# Fitting a nanobody to tRNA dimethylallyltransferase

A lone tryptophan sits among glycine-rich loops and charged helices at this site on tRNA dimethylallyltransferase (MiaA) from *Elusimicrobium minutum*. All structures here are computer models, and every effect on binding is predicted from them, not measured.

The target sequence: MTIIIAGPTAGGKTDLALNLAKLIGGEVVSVDSRQVYKYLTVGTAKPEGEYKNGVYNVDGVNYHLVDFLDLDKTYNTGSFTADASNTAYNINKKGKTAIFAGGTGMYMQSYFGGMDVLPKADQALRAQLADIADKEGKQSLHKMLSEADPESAALIPSGNLHRVMRALEIFKLTGKKASELRTNGFADISQNNFMVYIEWDKEELNKRIEIRTQGMFGGMLKETQDMLAKGYTRNSPGLRSLGYAEVIDFIEGKKTKPEALERIVILTRQYAKRQRTWFARYKNMYKADGSALNAEQILAEYAAWKK

The starting nanobody: QVQLVETGGGLVQPGGSLRLSCTASGFTFSSYWMNWVRQAPGKGLEWLSGINSGGSETYYADSVKGRFTISRDNAKNTLYLQMNSLQPDDTAVYFCAKVRGYSGWDLFDYWGQGTQVTVSS

Numbering runs sequentially along each chain, not by an antibody scheme. The nanobody's third binding loop, CDR3, supplies most of the starting contacts, including one between its Leu107 and that tryptophan, target Trp200. Each trial changes the template, the best nanobody so far. Residues belong to the nanobody unless marked as the target's.

## Trial 1

Would a variant with Glu57→Ser, Tyr59→Ser and Ser103→Pro bind better or worse than the starting template? Far worse, by prediction, so the template stays.

Positions 57 and 59 have no stable contacts, while Ser103 grazes the target loop from Ala45 to Glu48. The variant cannot be placed reliably, perhaps because proline restricts the CDR3 backbone.

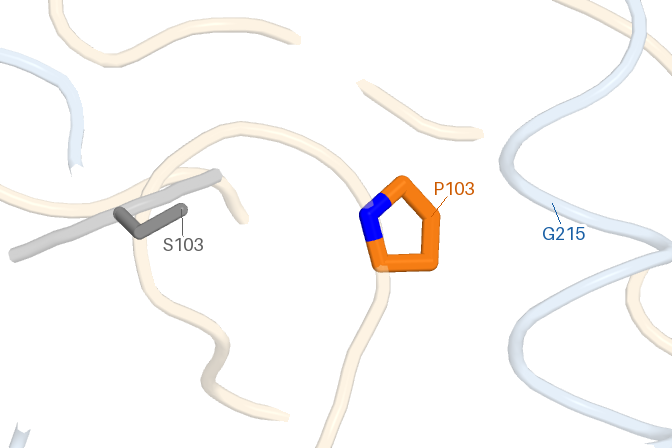
Ser103→Pro near target Gly215, with the old binder overlaid on the new pose, the old side chain gray, the new one orange and the target blue. These views use one predicted model apiece and draw its polar contacts as dashes; some don't hold up in repeat predictions, and the text doesn't count them.

## Trial 2

Could Tyr102→Asn, Ser103→Gln and Leu107→Glu boost affinity? No, they sharply reduce predicted binding and are dropped.

Tyr102 rests against target Leu18, Val58 and Asp59 and hydrogen-bonds to target Lys22, while Leu107 nestles against target Trp200 and Leu205. No convincing pose survives, plausibly because polar replacements suit these partly greasy surfaces poorly.

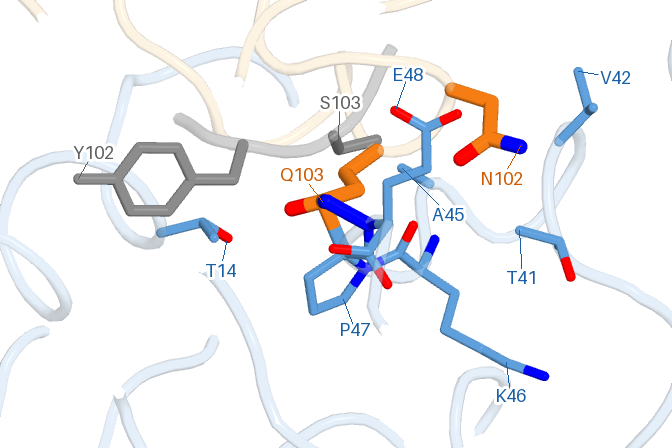
Tyr102→Asn and Ser103→Gln near target Thr14, Val42 and Ala45 to Glu48, with the old binder overlaid on the new pose.

## Trial 3

What do Ser103→Val and Asp106→Met do to the interaction? They loosen it greatly in the model, and neither is kept.

Asp106 lies against target Ala10, and Ser103 makes only glancing contact. Larger, greasier side chains may disturb the loop, but the variant's placement is too uncertain to show how.

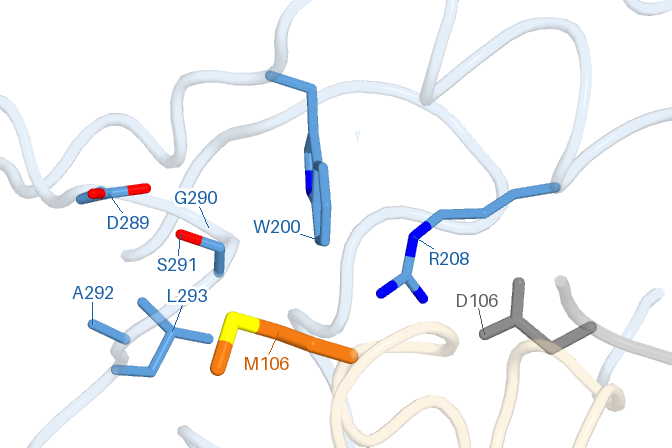
Asp106→Met near target Trp200, Arg208 and Asp289 to Leu293, with the old binder overlaid on the new pose.

## Trial 4

Do Trp33→His, Glu57→Ser and Tyr59→Ser make the nanobody less effective? No, it is predicted to bind slightly better, and it becomes the template.

His33, in CDR1, keeps the hydrogen bond to target Glu48 without tryptophan's packing, and Asp109 loses its backbone hydrogen bond to target Arg208. The CDR2 serines make no lasting contact, leaving the gain unexplained. Their acceptability here points to proline as the problem in trial 1.

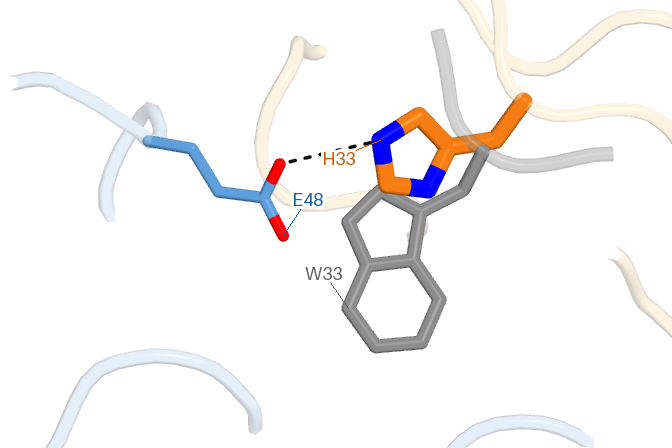
Trp33→His beside target Glu48.

## Trial 5

Would Trp105→Met, Leu107→Tyr and Asp109→Glu give better or worse binding than the template? Far worse is the prediction, so they are discarded.

Trp105 covers target Val42, Gly215 and Met216, Leu107 meets target Gly11, Gly12 and Trp200, and Asp109 brushes target Arg208. Reshaping two packing residues at once may be why no dependable pose emerges.

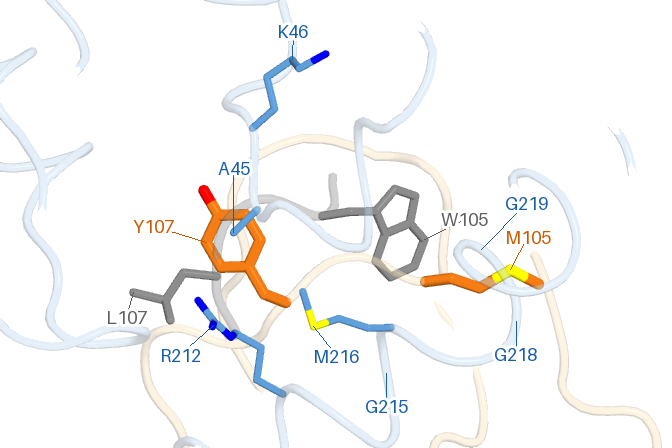
Trp105→Met and Leu107→Tyr near target Ala45, Arg212, Gly215 and Met216, with the old binder overlaid on the new pose.

## Trial 6

Could His33→Trp and Leu107→Phe strengthen binding? No, the model suggests they probably weaken it, and the template stands.

Either residue at 33 hydrogen-bonds to target Glu48. Phe107 still meets target Trp200 but loses leucine's contact with target Gly11 and Gly12, so a flat ring may fit this corner less well.

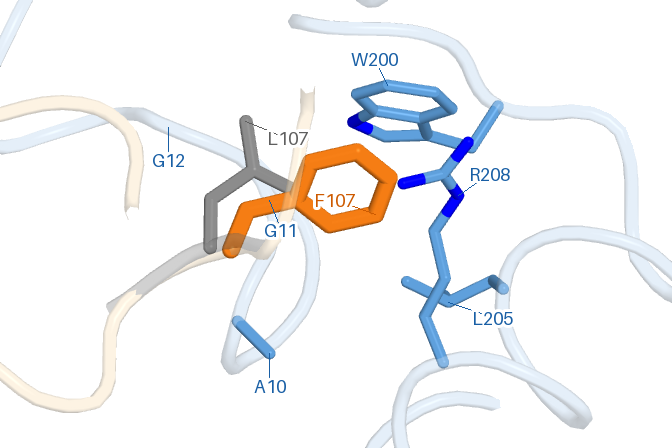
Leu107→Phe among target Ala10 to Gly12, Trp200, Leu205 and Arg208.

## Trial 7

How do His33→Trp, Asn52→Arg and Ser57→Asp affect the interaction? They are predicted to tighten it, and all three enter the template.

Where Asn52 has no steady partner, Arg52 reaches from CDR2 to form a salt bridge with target Glu48. Trp33 packs against that glutamate in place of histidine's hydrogen bond, and Asp57 stays unengaged. The new charge pair is the likeliest contributor, though this trial does not isolate it.

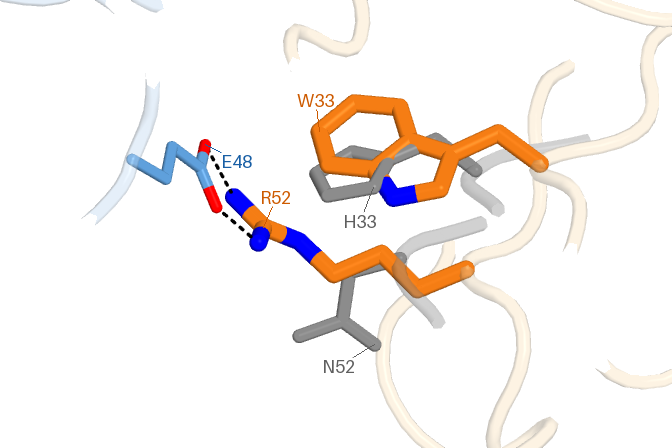
His33→Trp and Asn52→Arg around target Glu48.

## Trial 8

Do Trp105→Tyr and Asp106→Tyr render the nanobody less effective? Yes, its computed binding is far poorer, so neither stays.

In the template, Trp105 lies on target Gly215 and Met216, and Asp106 on target Gly12 and Thr14. A bulky ring at 106 might crowd that spot, but there is no trustworthy pose to confirm it.

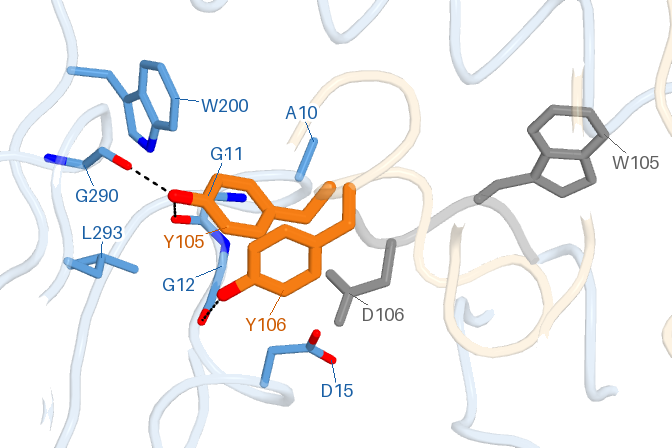
Trp105→Tyr and Asp106→Tyr near target Ala10 to Gly12, Asp15 and Trp200, with the old binder overlaid on the new pose.

## Trial 9

Would a variant with Arg52→Asn, Asp57→Ser and Ser103→Ala bind better or worse? It is predicted to bind far worse and is set aside.

Asparagine lacks the charge that pairs with target Glu48, and alanine removes a hydroxyl near target Ala45 and Pro47. Either loss could help explain why the model cannot settle on a placement.

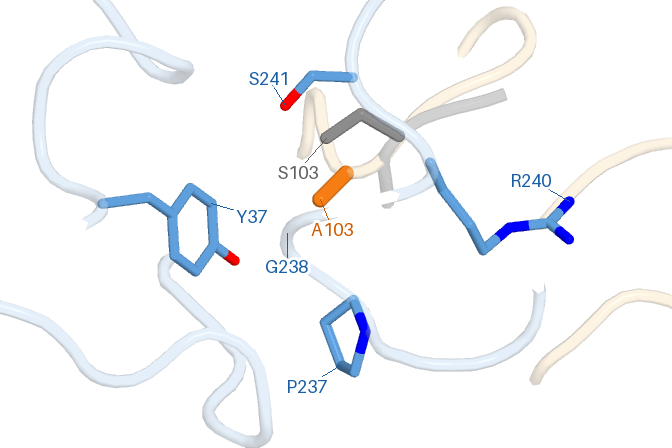
Ser103→Ala near target Tyr37, Pro237 and Arg240, with the old binder overlaid on the new pose.

## Trial 10

Could Arg52→Lys and Asp57→Ser boost affinity? Yes, predicted binding improves, and this becomes the template.

Lys52 preserves the salt bridge to target Glu48, while position 57 still has no regular partner and framework Trp111 loses contact with target Ile211. Lysine may fit the bridge better, or removing a negative charge may ease the approach to the glutamate. The contacts do not decide between these.

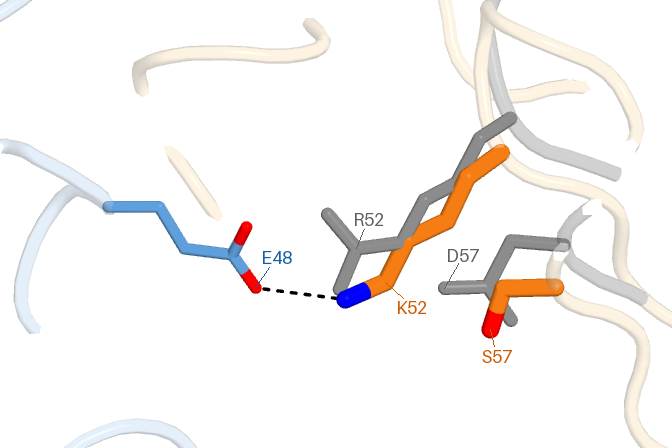
Arg52→Lys and Asp57→Ser with target Glu48.

## Trial 11

What do Ser57→Tyr, Ser59→Thr and Trp105→Tyr do to the interaction? They loosen it in the model and are not carried forward.

Tyr105 retains tryptophan's packing partners and its backbone hydrogen bond to target Arg212. Tyr57 only skims target Gly219, and Thr59 holds nothing. Elsewhere some contacts form, but framework Leu45 lets go of target Lys207 and Gln214. No single cause stands out.

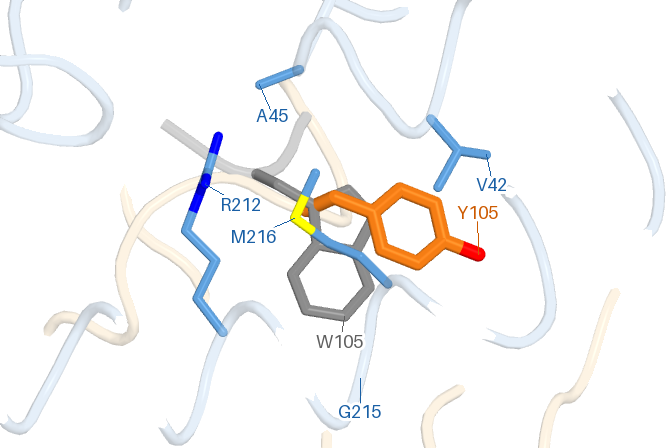
Trp105→Tyr among target Val42, Ala45, Arg212, Gly215 and Met216.

## Trial 12

Do Lys52→Asn and Leu107→Tyr make the nanobody less effective? Yes, far less by prediction, so the template is unchanged.

The salt bridge to target Glu48 disappears. Tyr107 adds packing on target Arg208 and a hydrogen bond to the backbone of target Gly290, but Asp106 loses its bonds to the target backbone at Gly12 and Lys13. The larger ring may gain contacts at its neighbor's expense.

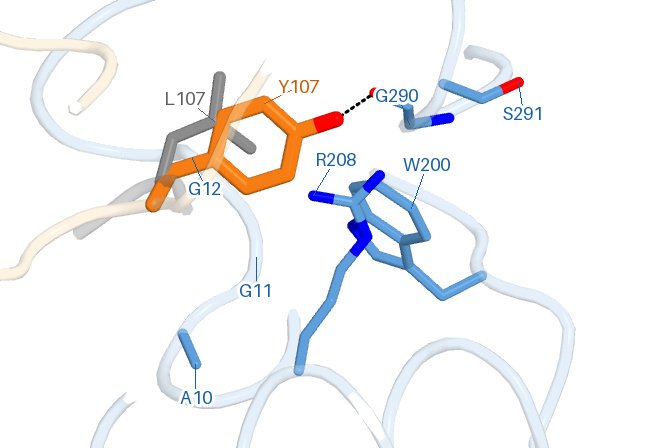
Leu107→Tyr among target Gly12, Trp200, Arg208 and Gly290.

## Trial 13

Would Asn35→His and Ser59→Tyr give better or worse binding than the template? Better, the model predicts, and both are adopted.

Neither position holds the target before or after, so any effect is presumably indirect. Tyr102 gains packing on target Val58 and Trp111 on target Ile211, while Trp33, Ser103 and Asp106 give up contacts. The nanobody may sit a little differently.

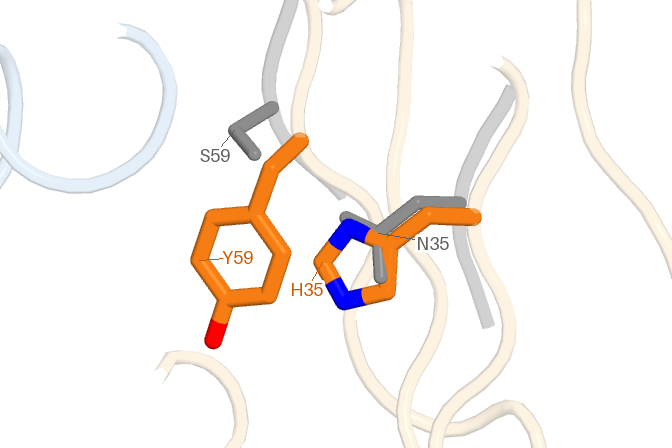
Asn35→His and Ser59→Tyr, with no target residue near enough to draw.

## Trial 14

Could Lys52→Asn alone strengthen binding? No, it is expected to weaken it, so lysine stays.

The short, neutral asparagine scarcely reaches target Glu48, and that salt bridge is lost, as is the one between Arg100 and target Asp15. A new hydrogen bond from Trp33 to the glutamate apparently cannot compensate. This single change isolates the value of Lys52.

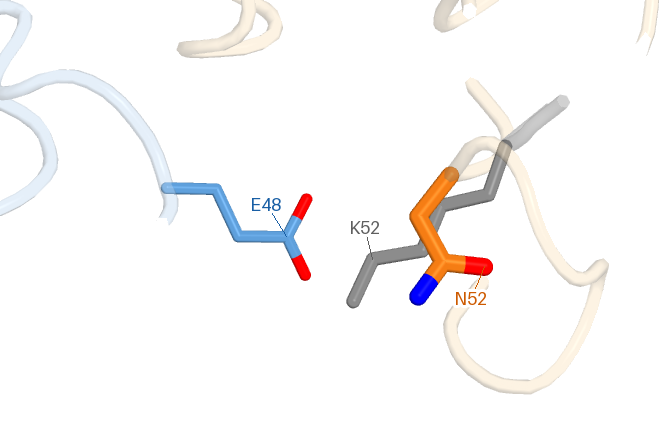
Lys52→Asn beside target Glu48.

## Trial 15

How do Lys52→Asn and Gly101→Gln affect the interaction? They are predicted to loosen it greatly and are dropped.

The same salt bridges vanish as in trial 14. Gln101 keeps glycine's hydrogen bond to target Asp15, which uses the backbone, so its own contacts do not explain the larger fall.

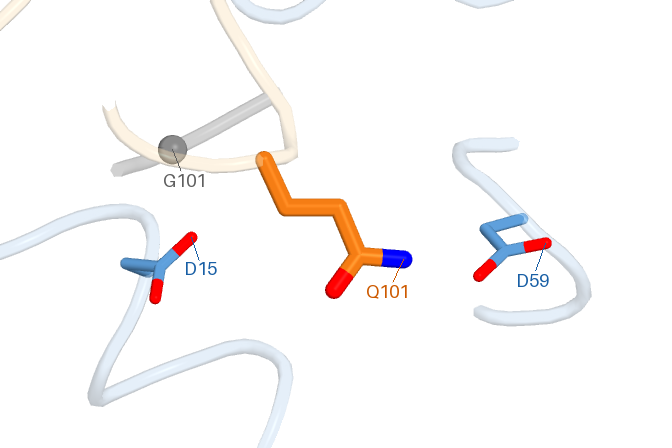
Gly101→Gln near target Asp15 and Asp59.

## Trial 16

Do Gly50→Ala, Lys52→Asn and Tyr59→Ser render the nanobody less effective? Yes, modelled binding weakens, and the template remains.

Positions 50 and 59 engage the target in neither version. Losing the bridge to target Glu48 is the simplest explanation, even though Trp33 now packs against that residue.

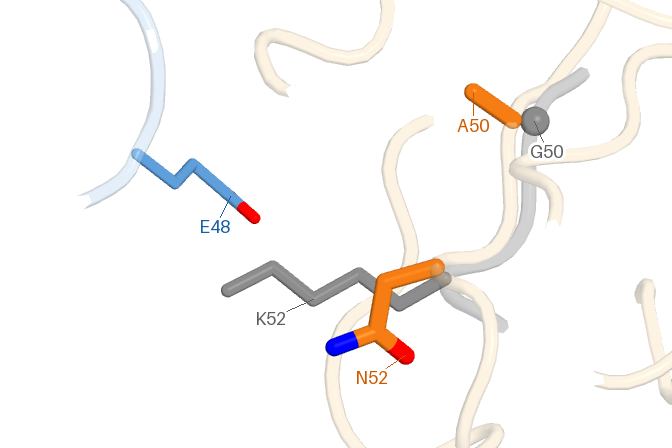
Lys52→Asn and Gly50→Ala with target Glu48.

## Trial 17

Would a variant with Ser53→Arg and Gly101→Gln bind better or worse? Neither: predicted binding is about the same, and the template is retained.

Unlike serine, Arg53 forms a salt bridge with target Glu48, but Lys52 loses its own, suggesting that the two compete for one partner. Gln101 keeps the backbone bond to target Asp15, while Arg100 loses its salt bridge there.

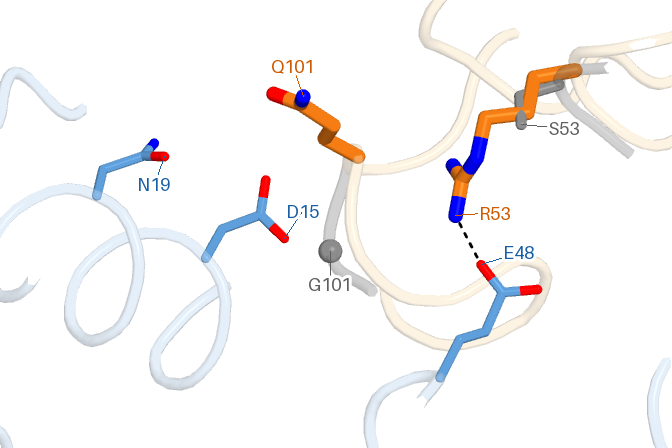
Gly101→Gln and Ser53→Arg with target Asp15, Asn19 and Glu48.

## What the target wants

The best design comes from trial 13. It differs from the start by Asn35→His, Asn52→Lys and Glu57→Ser, and is predicted to bind far better, with a confidently modelled interface.

Its sequence: QVQLVETGGGLVQPGGSLRLSCTASGFTFSSYWMHWVRQAPGKGLEWLSGIKSGGSSTYYADSVKGRFTISRDNAKNTLYLQMNSLQPDDTAVYFCAKVRGYSGWDLFDYWGQGTQVTVSS

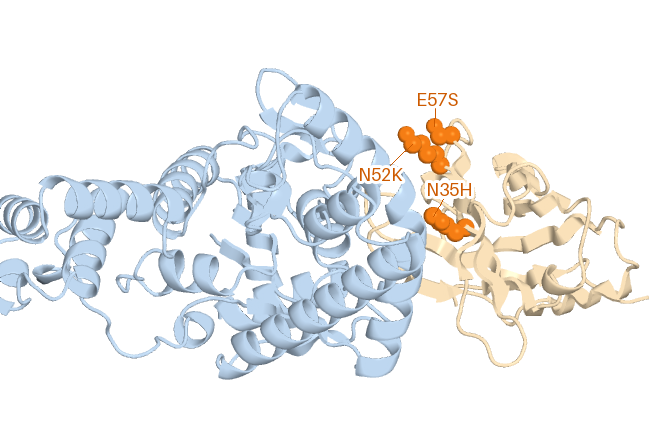
The final complex, with the target pale blue, the nanobody pale orange and side chains that differ from the start as orange spheres.

The predictions favor a long, positive side chain facing target Glu48, with lysine at 52 in the best design. A second positive residue at 53, tried alongside Gln101, brings no gain. His35 with Tyr59 is also favored, though neither makes steady contact.

CDR3 carries most of the modelled interface. It sets positive Arg100 against target Asp15, aromatic Tyr102 against target Leu18 and Val58, and broad Trp105 over target Gly215 and Met216. Aliphatic Leu107 fits beside target Trp200, and Phe108 covers target Ile211 and Arg212. From the framework, hydrophobic Leu45, Trp47 and Trp111 gather around target Ile211, while Asp62 pairs with target Lys257.

The predictions argue against removing the charge at 52, putting a ring or an acid at 107, or replacing Tyr102, Ser103, Trp105 or Asp106. Those CDR3 changes all come in combinations, so individual blame is uncertain, but the favored design leaves that loop's sequence intact and adds a complementary charge in CDR2.